Biochemist: How does the starting nanobody sit on its target, a bacterial cupin?

Target: MKDIEIVPFPPSGYHPLVDFESWRVAVLRPCEDLLPENLNHLQKHLYTDEVFVLLSGKCALYTAGCEEIPGDIVKTEMRLHEVYNVKKGVWHTHTLCEDAEVLIIENQDTGDENSPKYPLSKDMHNRILELEKE

Starting nanobody: QLQLVESGGGLVQAGGSLRLSCTASGSAIKMGWFRQGPGKEREFVAVIYLGGGRTYYVDSVKGRFTISRDNAKNTLYLQMNSLKSEDTAVYYCAAAGRGSKDFNYWGKGTRVTVSS

Co-folded model of the target and the binder:
Amino acid sequence: MKDIEIVPFPPSGYHPLVDFESWRVAVLRPCEDLLPENLNHLQKHLYTDEVFVLLSGKCALYTAGCEEIPGDIVKTEMRLHEVYNVKKGVWHTHTLCEDAEVLIIENQDTGDENSPKYPLSKDMHNRILELEKE
Amino acid sequence: QLQLVESGGGLVQAGGSLRLSCTASGSAIKMGWFRQGPGKEREFVAVIYLGGGRTYYVDSVKGRFTISRDNAKNTLYLQMNSLKSEDTAVYYCAAAGRGSKDFNYWGKGTRVTVSS
């Protein structure tokens, strides 16, 4: 076992990089599924906050409240050198520009089994696409 | 590259118990059980996250099924108690390998039949 485990960033998508006991460090890069026109759901995590840190490029976070049904969609444009903590139970998604790199920190035990999805209606999806243009 | 081999399925009377096993040939960040009943889609049953040992279950099996692992043998277990006819299914072992959040490795399944 090496004293320092070195994990390179994968070229696209969401990937856990380090899973240790209760915490996870992951990276988020653009991929086909995350293109704004291809977004199809919001997601919430029942048992973890999700921390986002922009490393390069551009990334917008879209949130829609914490009720059983998503509320109004709000855009937050990420900036370098800031920490964005999406609270547990908050409906969210994100859009990334082609060169975006985003570091993610969340509980290690986070997966689809405890992270409900809510399908985007045409109206919700169009709202995100409108906000992307702003 | 990660091989999963299930065993322990069989015929059991309602109210009875079975223990399923799944031997893994490599490391994973989580392992779990899914099942597919007659004429139904495959459904999630239970998961154990290998970093901290936390477990999650589908509501219909809570209190009856227990997922666990033996780290030394790299073997996953599902203890199934108080079995019901609706638990009849092919049970699949699944795992997420390092670098993946999704279950991307699957066993061939082991059949469980619960007779009334």

Structural biologist: All structures and binding effects here are predictions; none of these binders has been made or measured. Numbering is sequential along each chain, not an antibody scheme. The binder's Lys30, Phe44, Val47 and Phe103 gather around target Glu113, while its Tyr49, Arg54 and Tyr56 meet the same loop around Asp109. Binder residues 98 to 101 reach target Glu5, Tyr14 and His15.

Biochemist: Is Gly99 to Phe likely to reinforce the interaction?

Structural biologist: Yes, it is predicted to. The backbone hydrogen bond to target His15 persists, and the new ring rests against target Val7 and Leu17, probably covering hydrophobic surface that glycine leaves bare. This mutant becomes the incumbent, the design on which further replacements are made.

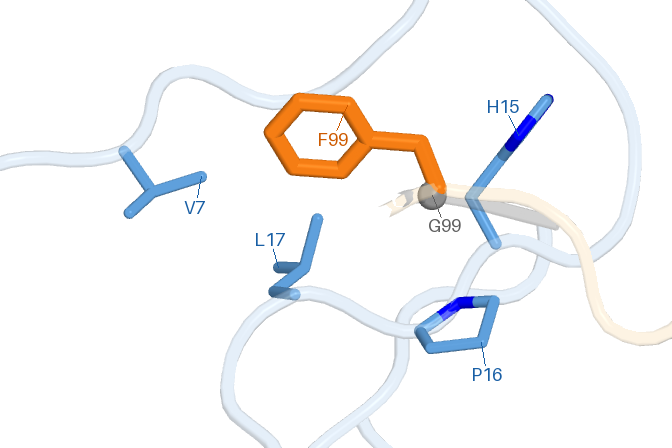
Gly99 to Phe beside target Val7, His15 and Leu17, with the old residue gray, the new orange and the target blue. Each close-up shows one of several predicted models, with close polar atoms joined by dashes; the text follows the consensus of the predictions, so the two can differ.

Biochemist: If Tyr49 to His were the only difference from the incumbent, would binding stay the same?

Structural biologist: No, predicted binding drops sharply. Tyrosine lies along target Gln108, Asp109 and Thr110, hydrogen bonding to Glu113 and the Gly111 backbone. The mutant cannot be placed reliably, so I can only infer that a smaller, more polar ring covers this loop poorly.

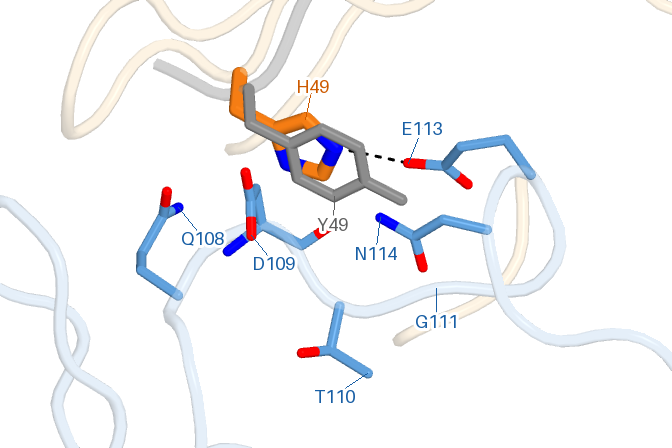
Tyr49 to His beside the target loop from Gln108 to Asn114.

Biochemist: How would you evaluate Phe103 to Tyr for affinity?

Structural biologist: Computed affinity increases. The incumbent's phenylalanine only grazes target Glu113, whereas tyrosine sits against it and makes a hydrogen bond. The added hydroxyl plausibly gives that carboxylate another donor. Tyr103 is carried forward.

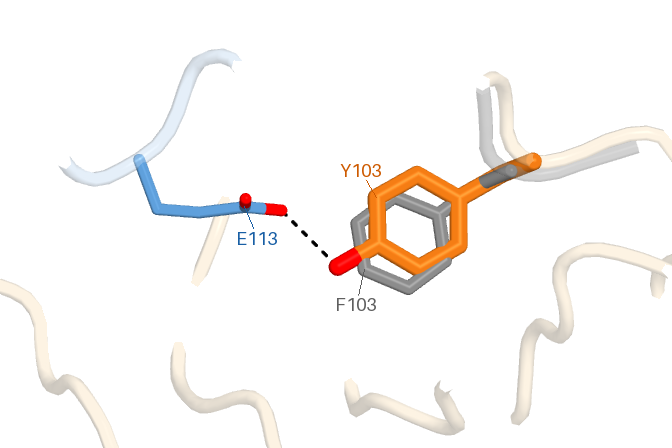
Phe103 to Tyr beside target Glu113.

Biochemist: I need a binder at least as good as the incumbent. Does Gly51 to Arg clear that bar?

Structural biologist: No, it is predicted to fall far short. Glycine's backbone hydrogen bond to target Gln108 disappears, and arginine merely brushes Phe20 and Gln108. Two other backbone bonds go too, from binder Ile29 to target Gln108 and binder Gly52 to target Glu21, suggesting that the bulk unseats its neighbours.

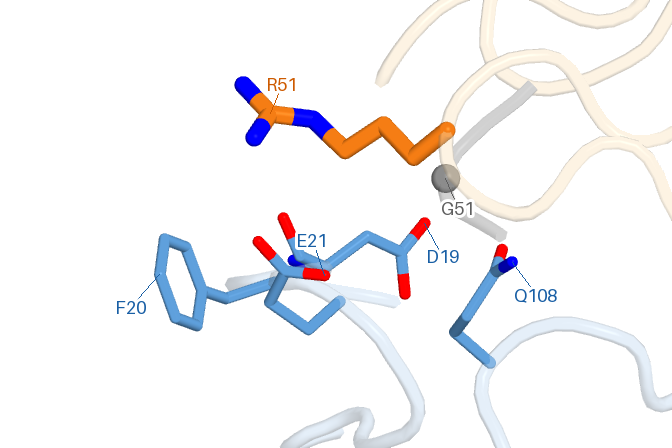
Gly51 to Arg near target Asp19, Phe20, Glu21 and Gln108.

Biochemist: Is Ser100 to Val with Lys101 to Tyr affinity-enhancing, affinity-reducing or neutral?

Structural biologist: Affinity-reducing, by prediction. Position 100 hardly reaches target Pro16 either way. Tyr101 keeps lysine's contact with target Tyr14 and adds Gly111 and Asp112, including a hydrogen bond to the latter's backbone. These gains don't explain the decline, and neither replacement can be blamed alone.

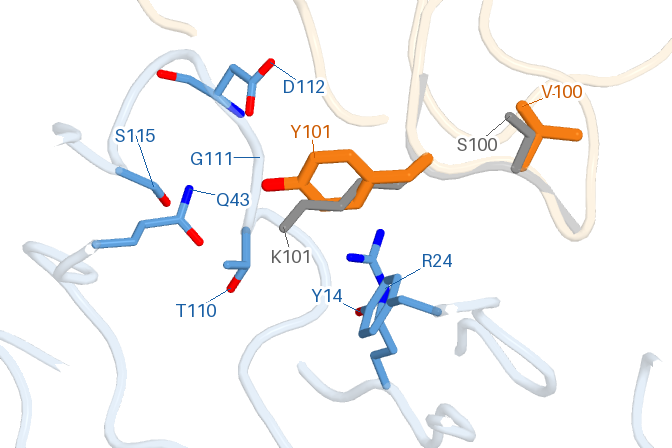
Ser100 to Val and Lys101 to Tyr, with target Tyr14, Gly111 and Asp112.

Biochemist: What's Tyr103 to Glu likely to do to binding?

Structural biologist: It is expected to diminish it greatly. Tyrosine hydrogen bonds to target Glu113, but the mutant has no dependable binding geometry. Placing one carboxylate beside another probably turns attraction into repulsion.

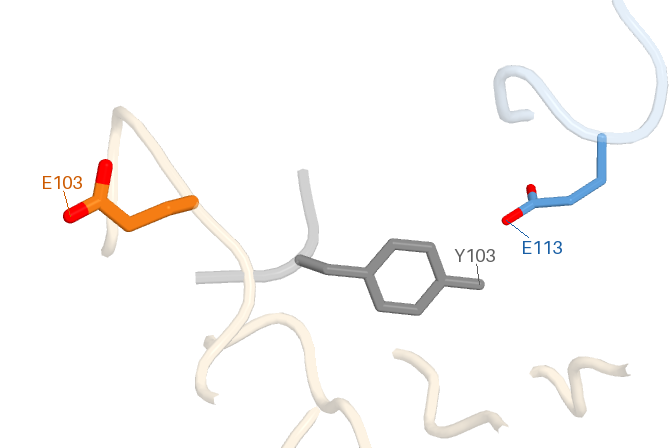
Tyr103 to Glu near target Glu113, with the mutant laid onto the incumbent's pose.

Biochemist: Are Ile29 to Asn and Gly52 to Ser together likely to reinforce the interaction?

Structural biologist: Yes, the modelled interaction strengthens. Position 29 gives up contact with target Pro16 and Asp19 but retains its backbone bond to Gln108. Ser52 preserves the backbone pairing with target Glu21 and adds backbone and side-chain hydrogen bonds to Gln108. Those may help, though the credit belongs to the pair. Both join the incumbent.

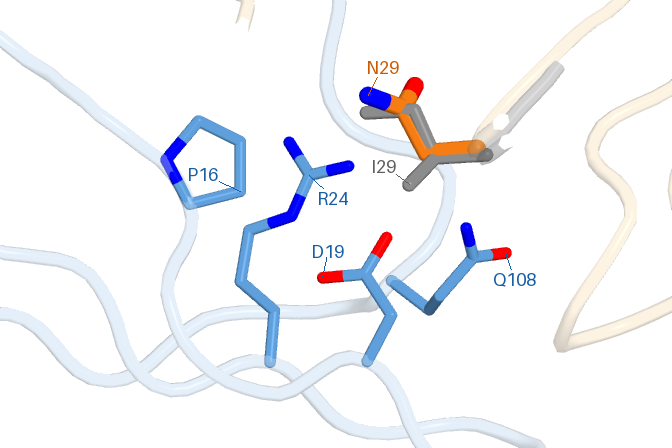
Ile29 to Asn near target Pro16, Asp19, Arg24 and Gln108.

Biochemist: With only Tyr49 to Thr and Ser52 to His changed, would binding remain the same?

Structural biologist: No, a large decrease is predicted. No trustworthy complex emerges, so the new contacts are unknown. The pair puts both tyrosine's cover of the target loop and serine's bonds to target Gln108 at risk.

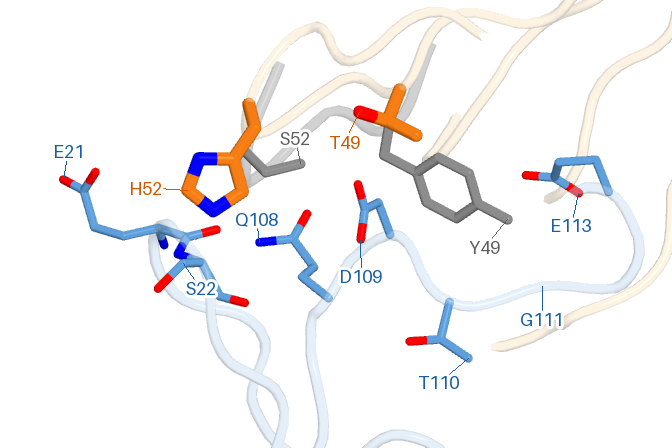
Tyr49 to Thr and Ser52 to His, with target Glu21, Gln108 and Glu113.

Biochemist: Evaluate the effect of Gly51 to Asn on affinity.

Structural biologist: Predicted affinity decreases, though less than with arginine. Asparagine contacts target Asp19, Glu21 and Gln108 and bonds to the Asp19 backbone, but loses glycine's backbone bond to Gln108. Both replacements sacrifice that bond, so glycine may allow a closer backbone approach.

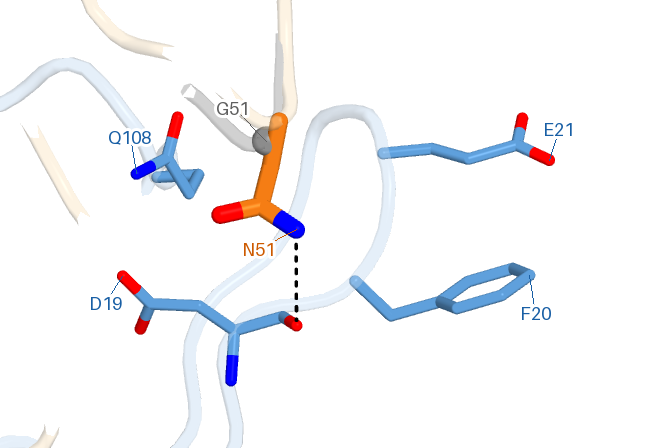
Gly51 to Asn among target Asp19, Glu21 and Gln108.

Biochemist: Does Ser100 to Gly at least match the incumbent?

Structural biologist: No, its computed binding falls far below. Both residues only skim target Pro16, so the contacts offer no explanation. Glycine might make this binder loop too flexible.

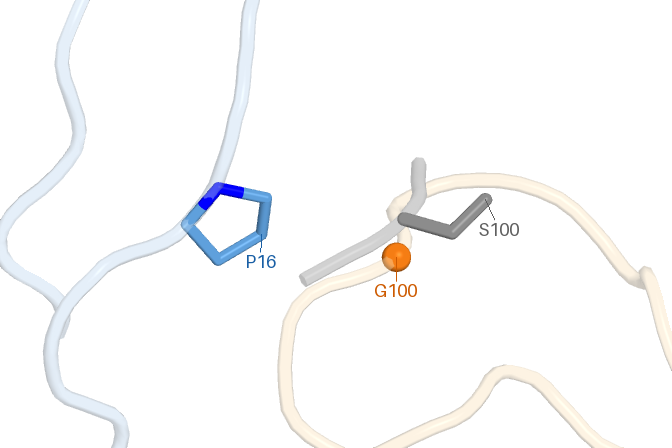
Ser100 to Gly near target Pro16.

Biochemist: How would you categorise Tyr56 to Trp?

Structural biologist: Roughly affinity-neutral in the prediction. Tryptophan still lies against target Tyr47, Asp109 and Asn114, without tyrosine's hydrogen bonds to the last two. Binder Ser52 switches its side-chain bond from target Gln108 to Asp109, and binder Arg54 gains contact with target Tyr47, perhaps compensating. The incumbent keeps Tyr56.

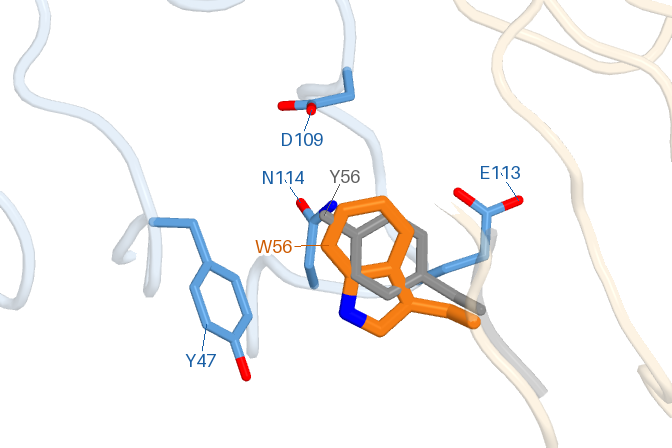
Tyr56 to Trp beside target Tyr47, Asp109 and Asn114.

Biochemist: What's Tyr49 to Val likely to do?

Structural biologist: It is predicted to weaken binding severely, and the mutant's placement is uncertain. Valine is hydrophobic, but presumably too short to span target Gln108 through Thr110 as the ring does.

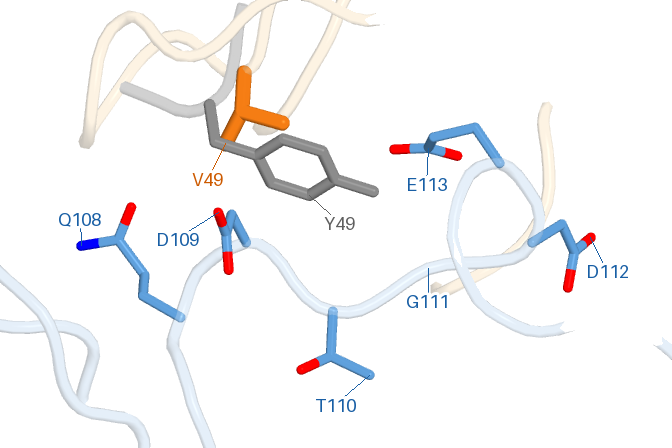
Tyr49 to Val beside target residues Gln108 through Glu113.

Biochemist: Would Asn29 to Leu plus Lys101 to Gln reinforce the interaction?

Structural biologist: No, they are expected to undermine it badly. Leucine keeps the backbone bond to target Gln108 and adds contact with Pro16 and Asp19. Glutamine retains target Tyr14, reaches Pro16 and bonds to the Thr110 backbone. However, binder Arg98 loses its bond to the backbone of target Leu17. That may contribute, as may removing a positive charge near an acidic target, but the replacements' effects can't be separated.

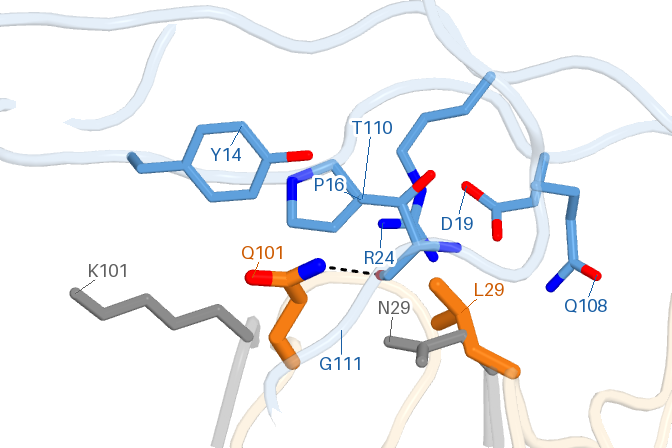
Asn29 to Leu and Lys101 to Gln, with target Tyr14, Pro16, Asp19 and Thr110.

Biochemist: If Tyr56 to Val were the sole change, would binding hold steady?

Structural biologist: No, modelled binding falls steeply. Valine touches target Glu113 instead of Tyr47, Asp109 and Asn114. Although binder Ser52 and Arg54 gain contacts, binder Tyr49 loses its hold on target Gln108 and Gly111. Since tryptophan is tolerated, position 56 seems to need a broad aromatic face.

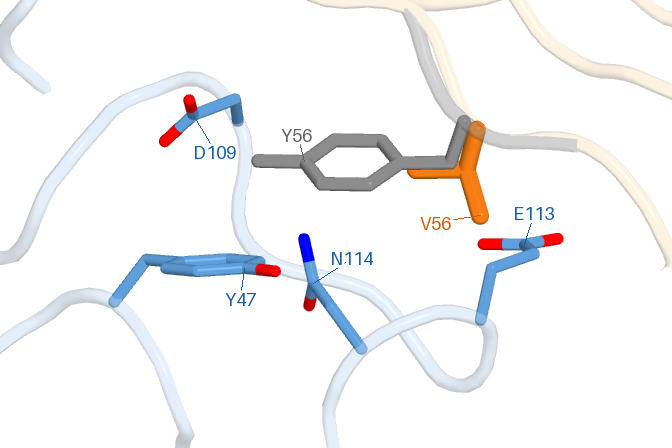
Tyr56 to Val near target Tyr47, Asp109, Glu113 and Asn114.

Biochemist: How does Val47 to Ile in the binder affect affinity?

Structural biologist: Predicted affinity decreases greatly. Either residue touches target Glu113, but with isoleucine, binder Phe44 no longer does. Hydrogen bonds from binder Ser52 to target Gln108 and binder Tyr56 to target Asp109 also go, though Ser52 gains contact with Asp109. The extra carbon may crowd a snug site.

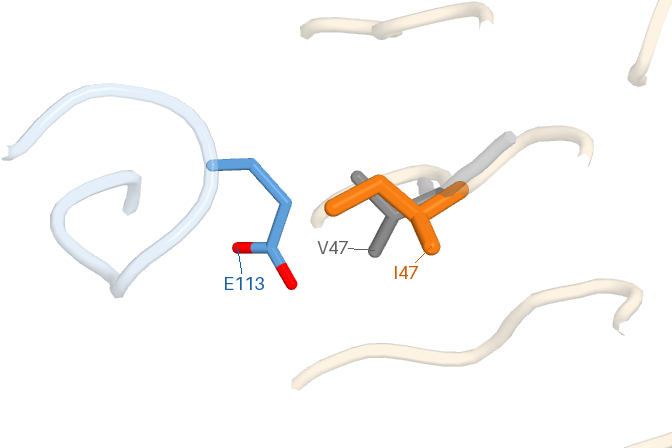
Val47 to Ile beside target Glu113.

Biochemist: Does Tyr49 to Phe meet the bar set by the incumbent?

Structural biologist: Yes, predicted binding about matches it. The ring still covers target Gln108, Asp109 and Thr110, while the hydrogen bonds to Gly111 and Glu113 vanish. This suggests that the six-membered ring matters more than its hydroxyl. Tyr49 stays in the incumbent.

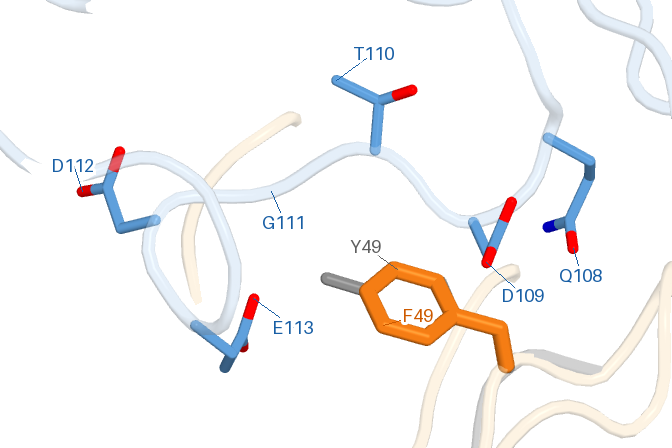
Tyr49 to Phe along target residues Gln108 through Glu113.

Biochemist: And Tyr49 to Thr alone: enhancing, reducing or neutral?

Structural biologist: Strongly affinity-reducing, as computed, with no reliable bound arrangement. Like valine, threonine probably cannot replace the ring's contact with the target loop. It is damaging even without Ser52 to His, whose own effect remains unknown.

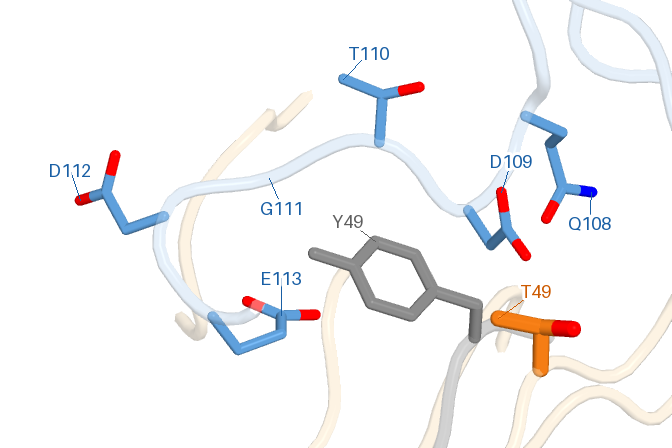
Tyr49 to Thr near target residues Gln108 through Glu113.

Biochemist: Which design comes out best overall?

Structural biologist: The one combining Ile29 to Asn, Gly52 to Ser, Gly99 to Phe and Phe103 to Tyr. It is predicted to bind far better than the start, with a confidently modelled interface.

Its sequence: QLQLVESGGGLVQAGGSLRLSCTASGSANKMGWFRQGPGKEREFVAVIYLGSGRTYYVDSVKGRFTISRDNAKNTLYLQMNSLKSEDTAVYYCAAAGRFSKDYNYWGKGTRVTVSS

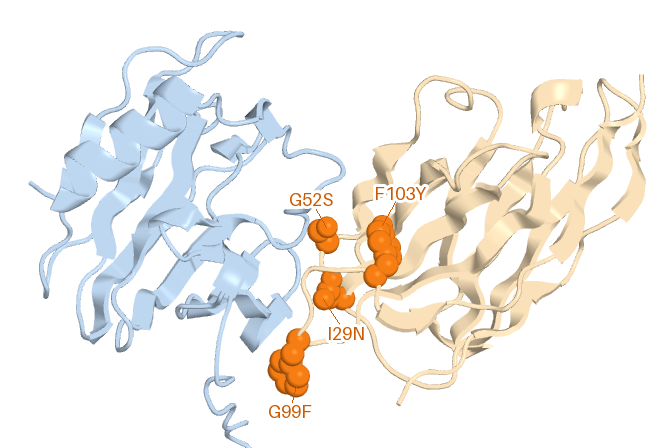
The whole final complex, with the target pale blue, the binder pale orange and side chains that differ from the start as orange spheres.

Biochemist: So what does this target want from a binder?

Structural biologist: The predictions favor a close fit around the target's acidic loop, Gln108 to Asn114. On the binder, that means broad aromatics, Tyr or Phe at 49 and Tyr or Trp at 56, with Lys30 and Arg54 forming salt bridges to target Glu113 and Asp109, and Tyr103 donating a hydrogen bond to Glu113. Near target Gln108, they favor binder Gly51 and the small polar pair Asn29 and Ser52. At the other patch, binder Phe99 covers target Val7 and Leu17, while binder Arg98 pairs with target Glu5.

They disfavor short side chains at binder positions 49 and 56, histidine at 49, an acid at 103, added bulk at 47 or 51, and glycine at 100. Lys101 is worth keeping, though it is only replaced in pairs; those mutants show that added contacts need not improve predicted binding.